Biochemist: The target is a BIG2 domain-containing protein from Lactobacillaceae, possibly just one domain of it, and the binder is a nanobody.

Target sequence: MPITNEPLGPVHTTVKLVTPVKDLGDQIPKYLIEDPDATEATQTRYNSLQEVGDDFDPDSLVYLHAQAVFGGPNPPEAILVVKAVAENSFVSPTSINVDQSSVTGTVGGTTKVTTTVLPATATDKSVSAVSGDTKVASVSPNGDGSFTIAFKSAGNSTITFQTGVNDEITTTTHVSVAAAVTKVTGVKLDKTTLSGKVGGNDQLTANVQPSGATNQGVLFSSSDDTVAAVDNTGKVTYVKAGTAVITATTEDGGFTATSNVTVSA

Starting nanobody: QVQLQESGGGLVQAGGSLRLSCAASGFTFTKSQMGWYRQAPGKEREFVAAILNNGRTVYADSVKGRFTISRDNAKNTVYLQMNSLKPEDTAVYYCAALAWIDGLNYDYWGQGTQVTVSS

Predicted starting complex, target first:
């Protein structure tokens, strides 16, 4: 009957009953134990429970198994205790940390995030990363436990980092990406002078620069609405003989352009 | 002769407030657009706020909600109320005018007043 005994703890010895090989020459039950001090595997033949007791304490798993075997209904003439070289200890990761739990940036930018797997003695410190929304942010390993996050489009994404050996050991970085903004650098009017008669009108068109600027908003004003009035679309109405200056002012940056107006009767 | 004279600058701790004034003469103030610009050491001069002759206002994004531009046409004076000041607001602040003179607009600048915000 195979019996496996695996004690719990920082140093362990396991006892396994190996089913005897079914040829004519090997009728002796074998017990396999790990010996953390062994440099090579050994076999020791014990012809009695007393001989086992000379090497193993009566409360040990080896002794208790030998007691059951020698005291059973068909006791063998002997048992073999096989001491195996202990497996190398694997130190499992217990947690993963990140140096930045949140990052912000603008479209087209990047940032670096560094992970740390604990304990420092963990045998396998590999880390993988997944972006919750790759359209917003992508993540790439740098090969040294750090990752580059690329900001792709406005929005939010959570980057999840996990240890390679245990995907339940995770940490996260929250990513917030702001839209790229093209600033206004100037404004021009299609007409820098206007003239007309009382009762007439003209149209001014403001061209915000560059043409791709995010905020195209423009405010129009007149130095004297009683001479020349202007609405928010740039329509100029000639009210009374005289002069006035129409100014276009950009909402972004306060850039100005002017048109000098002369109204005749 | 056009003159723009700033006042009200100084040293203030972060979170504090200052009110800048700019007294103007030599042009028709009520027909002119007034504004404020600033220049930090080693940086280009940047727009802060403008107030049109019709009272409408424009602000740089960096100062919206914290700064208020106003004008007093009876005193030919433009003001900049600066609240919730930050160290990055440290700069020389210039009064600017798009001055209406004899039917035309001309750009004029004041000499500037230093604002220093300590952390």
């Amino acid at each position: 009957m195979p019996i496996t005994n695996e004690p719990l703890g920082p140093v362990h010895t396991t006892v396994k009953l190996v089913t005897p090989v079914k040829d004519l020459g090997d009728q002796i039950p074998k017990y396999l134990i790990e010996d953390p001090d062994a440099t090579e595997a050994t076999q020791t033949r014990y012809n009695s429970l007393q001989e086992v007791g000379d090497d193993f304490d009566p409360d040990s798993l080896v002794y208790l198994h030998a007691q059951a075997v020698f005291g059973g209904p068909n006791p063998p003439e002997a048992i073999l205790v096989v001491k195996a070289v202990a497996e190398n200890s694997f130190v499992s990761p217990t947690s993963i940390n990140v140096d930045q739990s949140s990052v912000t940036g603008t479209v087209g930018g990047t940032t670096k995030v560094t992970t740390t797997v604990l304990p420092a003695t963990a045998t396998d410190k590999s880390v993988s990363a997944v972006s919750g929304d790759t359209k917003v942010a992508s993540v790439s390993p740098n090969g040294d436990g750090s990752f580059t996050i690329a900001f792709k489009s406005a929005g939010n994404s959570t980057i999840t980092f996990q240890t390679g050996v245990n995907d339940e050991i995770t940490t996260t970085t929250h990513v917030s990406v702001a839209a790229a903004v093209t600033k206004v650098t100037g404004v021009k009017l299609d007409k820098t002078t206007l003239s007309g008669k009382v009762g007439g009108n003209d149209q001014l068109t403001a061209n915000v620069q560059p043409s791709g600027a995010t905020n195209q908003g423009v405010l129009f004003s007149s130095s004297d609405d009683t001479v020349a009035a202007v609405d928010n679309t740039g329509k100029v109405t000639y009210v009374k003989a005289g002069t006035a200056v129409i100014t276009a002012t950009t909402e972004d940056g306060g850039f100005t352009a002017t048109s000098n107006v002369t109204v005749s009767a | 002769q056009v003159q723009l004279q700033e006042s009200g600058g100084g040293l203030v701790q972060a979170g504090g407030s200052l009110r800048l004034s700019c007294a103007a003469s030599g042009f028709t103030f009520t027909k002119s657009q007034m504004g404020w610009y600033r220049q930090a050491p080693g940086k280009e001069r940047e727009f802060v706020a403008a107030i049109l002759n019709n009272g409408r206002t424009v602000y740089a994004d960096s100062v919206k909600g914290r700064f208020t531009i106003s004008r007093d046409n009876a005193k030919n004076t433009v003001y900049l109320q600066m609240n919730s000041l930050k160290p990055e607001d440290t700069a020389v602040y210039y009064c600017a005018a798009l001055a209406w003179i004899d039917g035309l607009n001309y750009d004029y600048w004041g000499q500037g007043t230093q604002v220093t915000v300590s952390s």

Where does the nanobody sit?

Structural biologist: It is modelled against strands carrying the target's Leu219, Val245 and Thr249, and loops carrying Ser223, Asp224 and Asn232. Numbering runs sequentially along each chain, without an antibody scheme. All structures and outcomes here are computed predictions, with no binding measurements behind them.

Biochemist: What happens with Tyr59 to Leu, in the binder's CDR2?

Structural biologist: The tyrosine only grazes the target's Glu251. Predicted affinity rises, and this variant becomes the parent sequence, the base for further edits. Leu59 has no lasting contact with the target, so the contacts don't explain the gain.

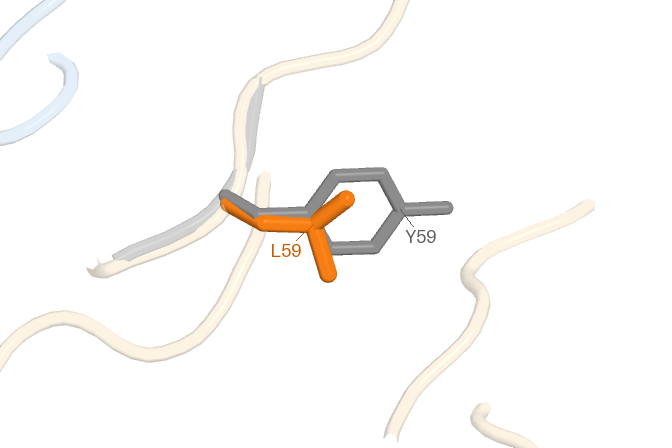
Tyr59 to Leu, with the old side chain gray and the new one orange; target residues, blue in close-ups, are too distant to appear here. Each close-up shows one of several predicted models, with close polar atoms joined by dashes; the text goes by what most predictions agree on, which may be fewer bonds.

Biochemist: And Lys31 to Ile in CDR1, together with Leu52 to Ile in CDR2?

Structural biologist: Lys31 lies against the target's Ser223 and forms a salt bridge with Asp224, while Leu52 rests on the target's Leu219 and Thr249. Predicted affinity falls sharply, so both edits are dropped. The nanobody can no longer be placed reliably. Losing the charge pair or reshaping the hydrophobic contact could be responsible, but this variant cannot separate them.

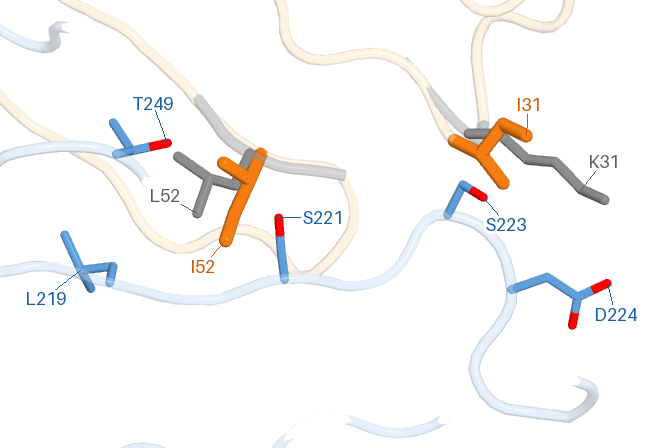
Lys31 to Ile and Leu52 to Ile, overlaid on the parent's pose, with target Leu219, Ser223, Asp224 and Thr249.

Biochemist: What about Leu98 to Val with Gly103 to Ala, both in CDR3?

Structural biologist: Leu98 leans on the target's Thr256, and Gly103 skims its Thr243, Val245 and Asn260. There is a large fall in predicted affinity, and the parent sequence stands. No dependable arrangement of the complex emerges. Valine may be too short to reach, or alanine may restrict the loop's shape, but neither edit can be blamed alone.

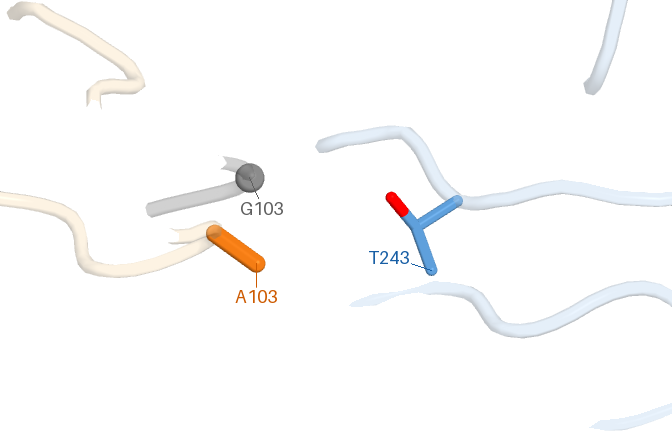
Gly103 to Ala, beside target Thr243.

Biochemist: How does Thr30 to Ser fare alongside Asn105 to Ala?

Structural biologist: Thr30, in CDR1, has no consistent partner. Asn105, in CDR3, hydrogen-bonds to the target's Thr247 in the starting design, but sits against Val245 in the current parent sequence. Predicted affinity rises, and both edits are carried forward. Ser30 remains out of steady contact, and Ala105 still meets Val245. A methyl group may suit that nonpolar neighbour better than an amide, though the credit belongs to the pair.

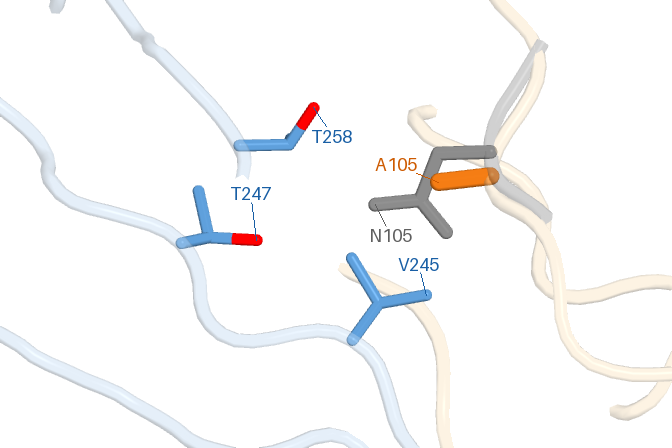
Asn105 to Ala, with target Val245, Thr247 and Thr258.

Biochemist: What does Gly103 to His do?

Structural biologist: The glycine now lightly brushes the target's Thr243 and Val245. With histidine, predicted affinity falls, so glycine stays. His103 presses against Thr243 and hydrogen-bonds to it, which doesn't account for a loss. Perhaps the loop needs glycine's backbone freedom more than it needs another contact.

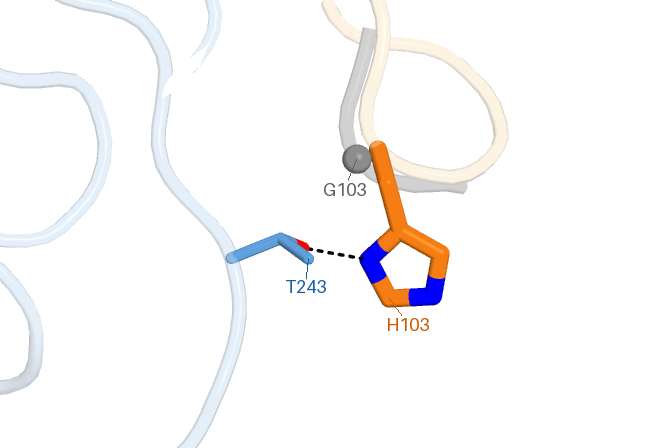
Gly103 to His, next to target Thr243.

Biochemist: Staying in CDR3, what about Trp100 to Ile?

Structural biologist: The tryptophan covers the target's Ser223 and Val245 and hydrogen-bonds to that serine. This edit makes predicted affinity rise, and it joins the parent sequence. Ile100 touches both residues without the hydrogen bond. A compact aliphatic group plausibly fits here more easily than a bulky indole, and a surface hydrogen bond can be worth little when water competes for it.

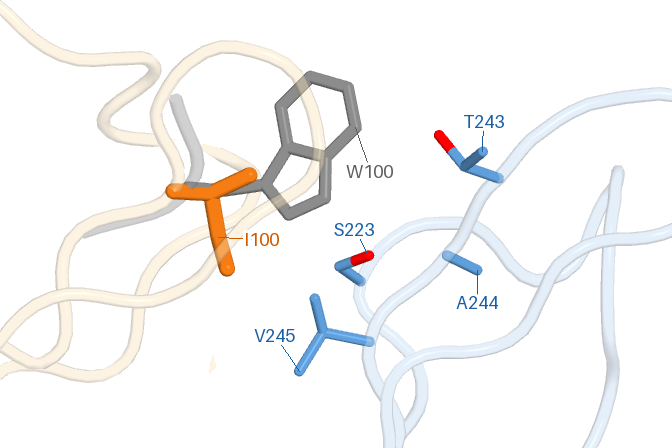
Trp100 to Ile, with target Ser223, Thr243, Ala244 and Val245.

Biochemist: And Leu52 to Asn?

Structural biologist: The leucine spans the target's Leu219 and Thr249. Predicted affinity falls steeply, and Leu52 is retained. Asn52 leaves both partners and lies against the target's Ser221 instead. A polar amide is probably a poor cover for the nonpolar surface that leucine shields from water.

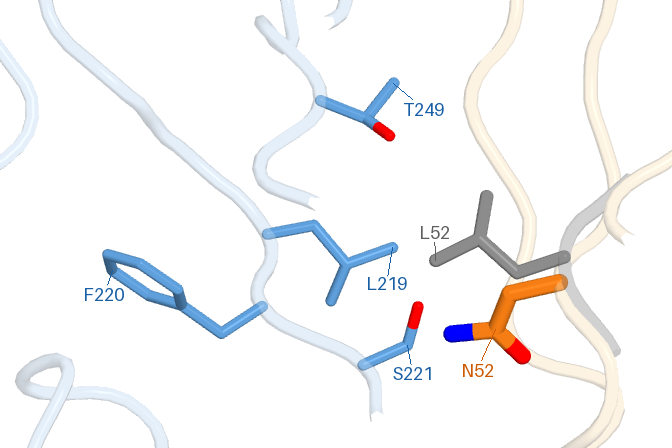
Leu52 to Asn, among target Leu219, Phe220, Ser221 and Thr249.

Biochemist: Nearby in CDR2, what comes of Asn54 to His?

Structural biologist: Asn54 makes only glancing contact with the target's Phe220 and Ser221. Predicted affinity is essentially unchanged, and the edit is not kept. His54 settles against Ser221, but that closer contact seems to add little.

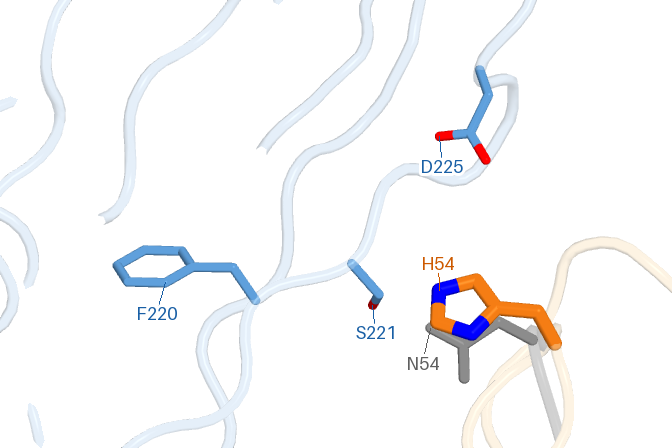
Asn54 to His, with target Phe220, Ser221 and Asp225.

Biochemist: What about Lys31 to Phe?

Structural biologist: The lysine still contacts the target's Ser223 and pairs with Asp224. Predicted affinity falls a long way, leaving the parent sequence as it is. The variant's placement is too uncertain to read contacts from. The likely problem is that an aromatic ring cannot replace the positive charge facing Asp224.

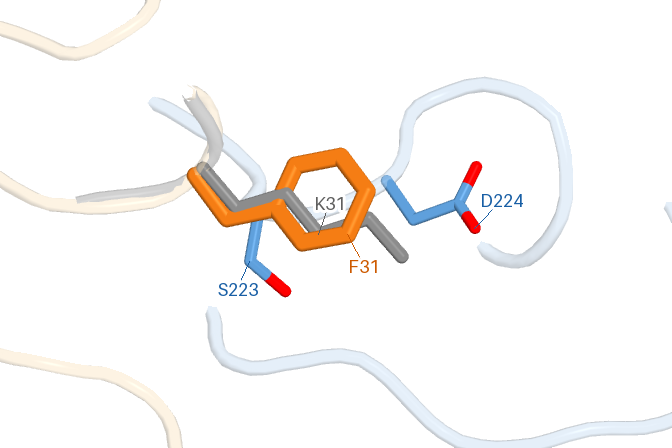
Lys31 to Phe, overlaid on the parent's pose, with target Ser223 and Asp224.

Biochemist: And Lys31 to Leu?

Structural biologist: It replaces the same lysine at the target's Ser223 and Asp224. Again predicted affinity falls heavily, and lysine stays. Leu31 preserves the contact with Ser223 but has no salt bridge. That points to the charge pair as the important feature, consistent with the isoleucine and phenylalanine variants.

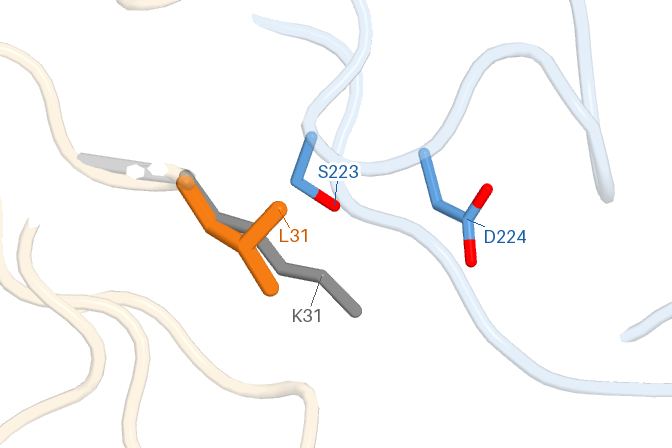
Lys31 to Leu, beside target Ser223 and Asp224.

Biochemist: How does Gln33 to Asn, in CDR1, turn out?

Structural biologist: Gln33 hydrogen-bonds to the target's Thr249. Predicted affinity falls, so glutamine is kept. Asn33 bonds to the target's Ser221 instead. With one methylene fewer, the amide presumably cannot reach Thr249, and its new partner appears not to compensate.

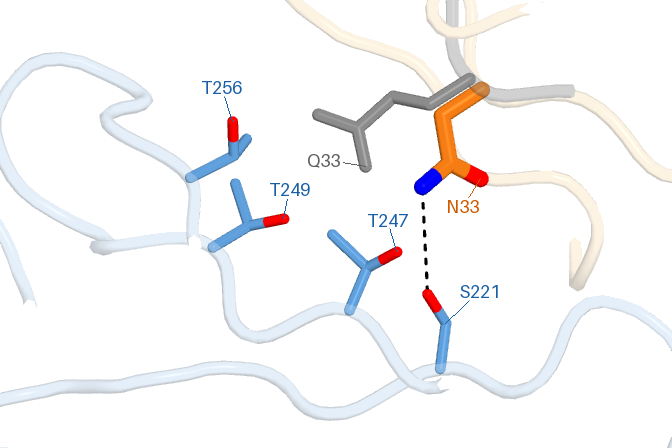
Gln33 to Asn, with target Ser221, Thr247, Thr249 and Thr256.

Biochemist: What about Asn53 to Ser, in CDR2?

Structural biologist: Asn53 forms a hydrogen bond with the backbone of the target's Ser222. Predicted affinity holds about level, and the parent sequence is unchanged. Ser53 also bonds to that backbone, suggesting that either small polar side chain can serve.

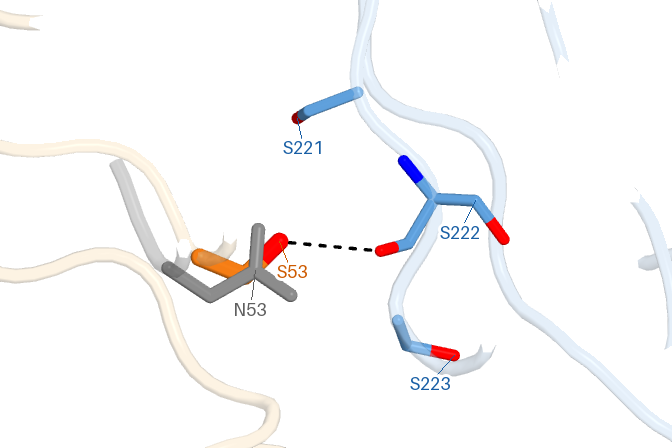
Asn53 to Ser, alongside target Ser221, Ser222 and Ser223.

Biochemist: And Arg56 to Thr, in the same loop?

Structural biologist: The arginine lies along the target's Leu219 and hydrogen-bonds to Asn232. The fall in predicted affinity is large, and the edit is discarded. Thr56 scarcely reaches Leu219, and the binder's Leu52 loses its contact with that residue too, although the binder's Leu104 gains one with the target's Asn260. A short side chain branching near the backbone may unsettle the fit around Leu219.

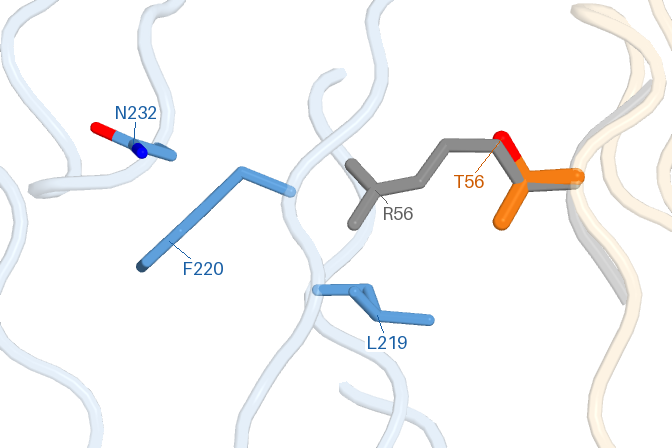
Arg56 to Thr, with target Leu219, Phe220 and Asn232.

Biochemist: What does Arg56 to Lys give?

Structural biologist: Arginine's target partners are again Leu219 and Asn232. Predicted affinity hardly moves, and Arg56 remains. Lys56 only brushes those two residues, so the hydrogen bond looks dispensable. Threonine also makes little direct contact, so the difference may be that lysine leaves the binder's Leu52 in place on Leu219.

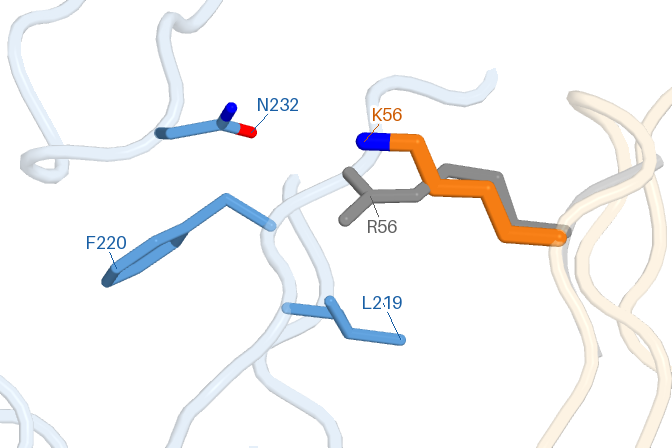
Arg56 to Lys, with target Leu219, Phe220 and Asn232.

Biochemist: And Asn53 to Val combined with Arg56 to Leu?

Structural biologist: Asn53 bonds to the target's Ser222 backbone, and Arg56 engages its Leu219 and Asn232. Predicted affinity stays much the same, so neither edit is adopted. Val53 rests against the target's Ser223 and Leu56 against Leu219, while the binder's Asn54 gains a hydrogen bond to the target's Phe220 backbone. These contacts may offset the lost hydrogen bonds. At least in this pairing, position 56 seems not to need a charge.

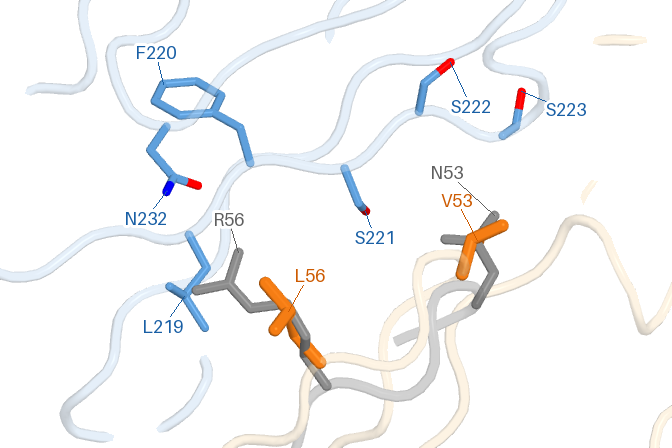
Asn53 to Val and Arg56 to Leu, with target Leu219, Phe220, Ser222, Ser223 and Asn232.

Biochemist: Which design comes out best overall?

Structural biologist: The one carrying Tyr59 to Leu, Thr30 to Ser, Asn105 to Ala and Trp100 to Ile. Its predicted affinity is far above that of the starting design, and its interface is modelled with confidence.

Its sequence: QVQLQESGGGLVQAGGSLRLSCAASGFTFSKSQMGWYRQAPGKEREFVAAILNNGRTVLADSVKGRFTISRDNAKNTVYLQMNSLKPEDTAVYYCAALAIIDGLAYDYWGQGTQVTVSS

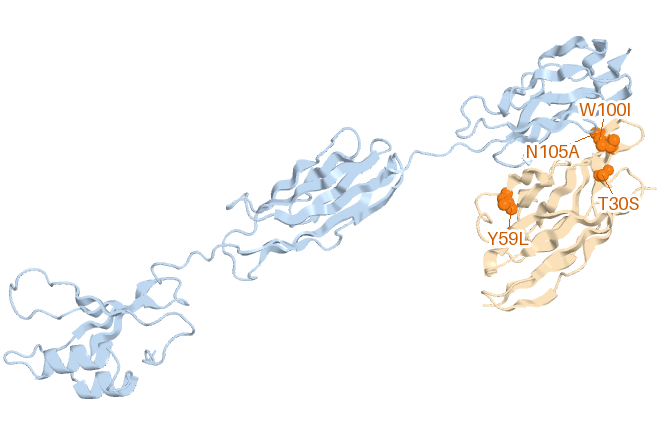
The whole final complex, with the target pale blue, the binder pale orange and side chains that differ from the start as orange spheres.

Biochemist: So what does this target want from a binder?

Structural biologist: The predictions favor a positive Lys31 facing the target's Asp224, a hydrophobic Leu52 across its Leu219 and Thr249, and Gln33 with the reach to hydrogen-bond to Thr249. In CDR3 they favor compact, nonpolar Ile100 against the target's Ser223 and Val245, and glycine at 103. Support for the binder's Leu98 and Ala105 comes only from paired edits.

The binder's Phe47 also meets the target's Gly253 and Gly254, Val58 meets Glu251, and Asp61 pairs with Lys183 while lying near the like-charged Asp252, but no variant tests these. Binder positions 53 and 54 tolerate some change, and 56 accepts arginine, lysine or, alongside Val53, leucine. The predictions argue against uncharged hydrophobic residues at 31, a polar amide at 52, a shorter amide at 33, threonine at 56 and a bulky histidine at 103.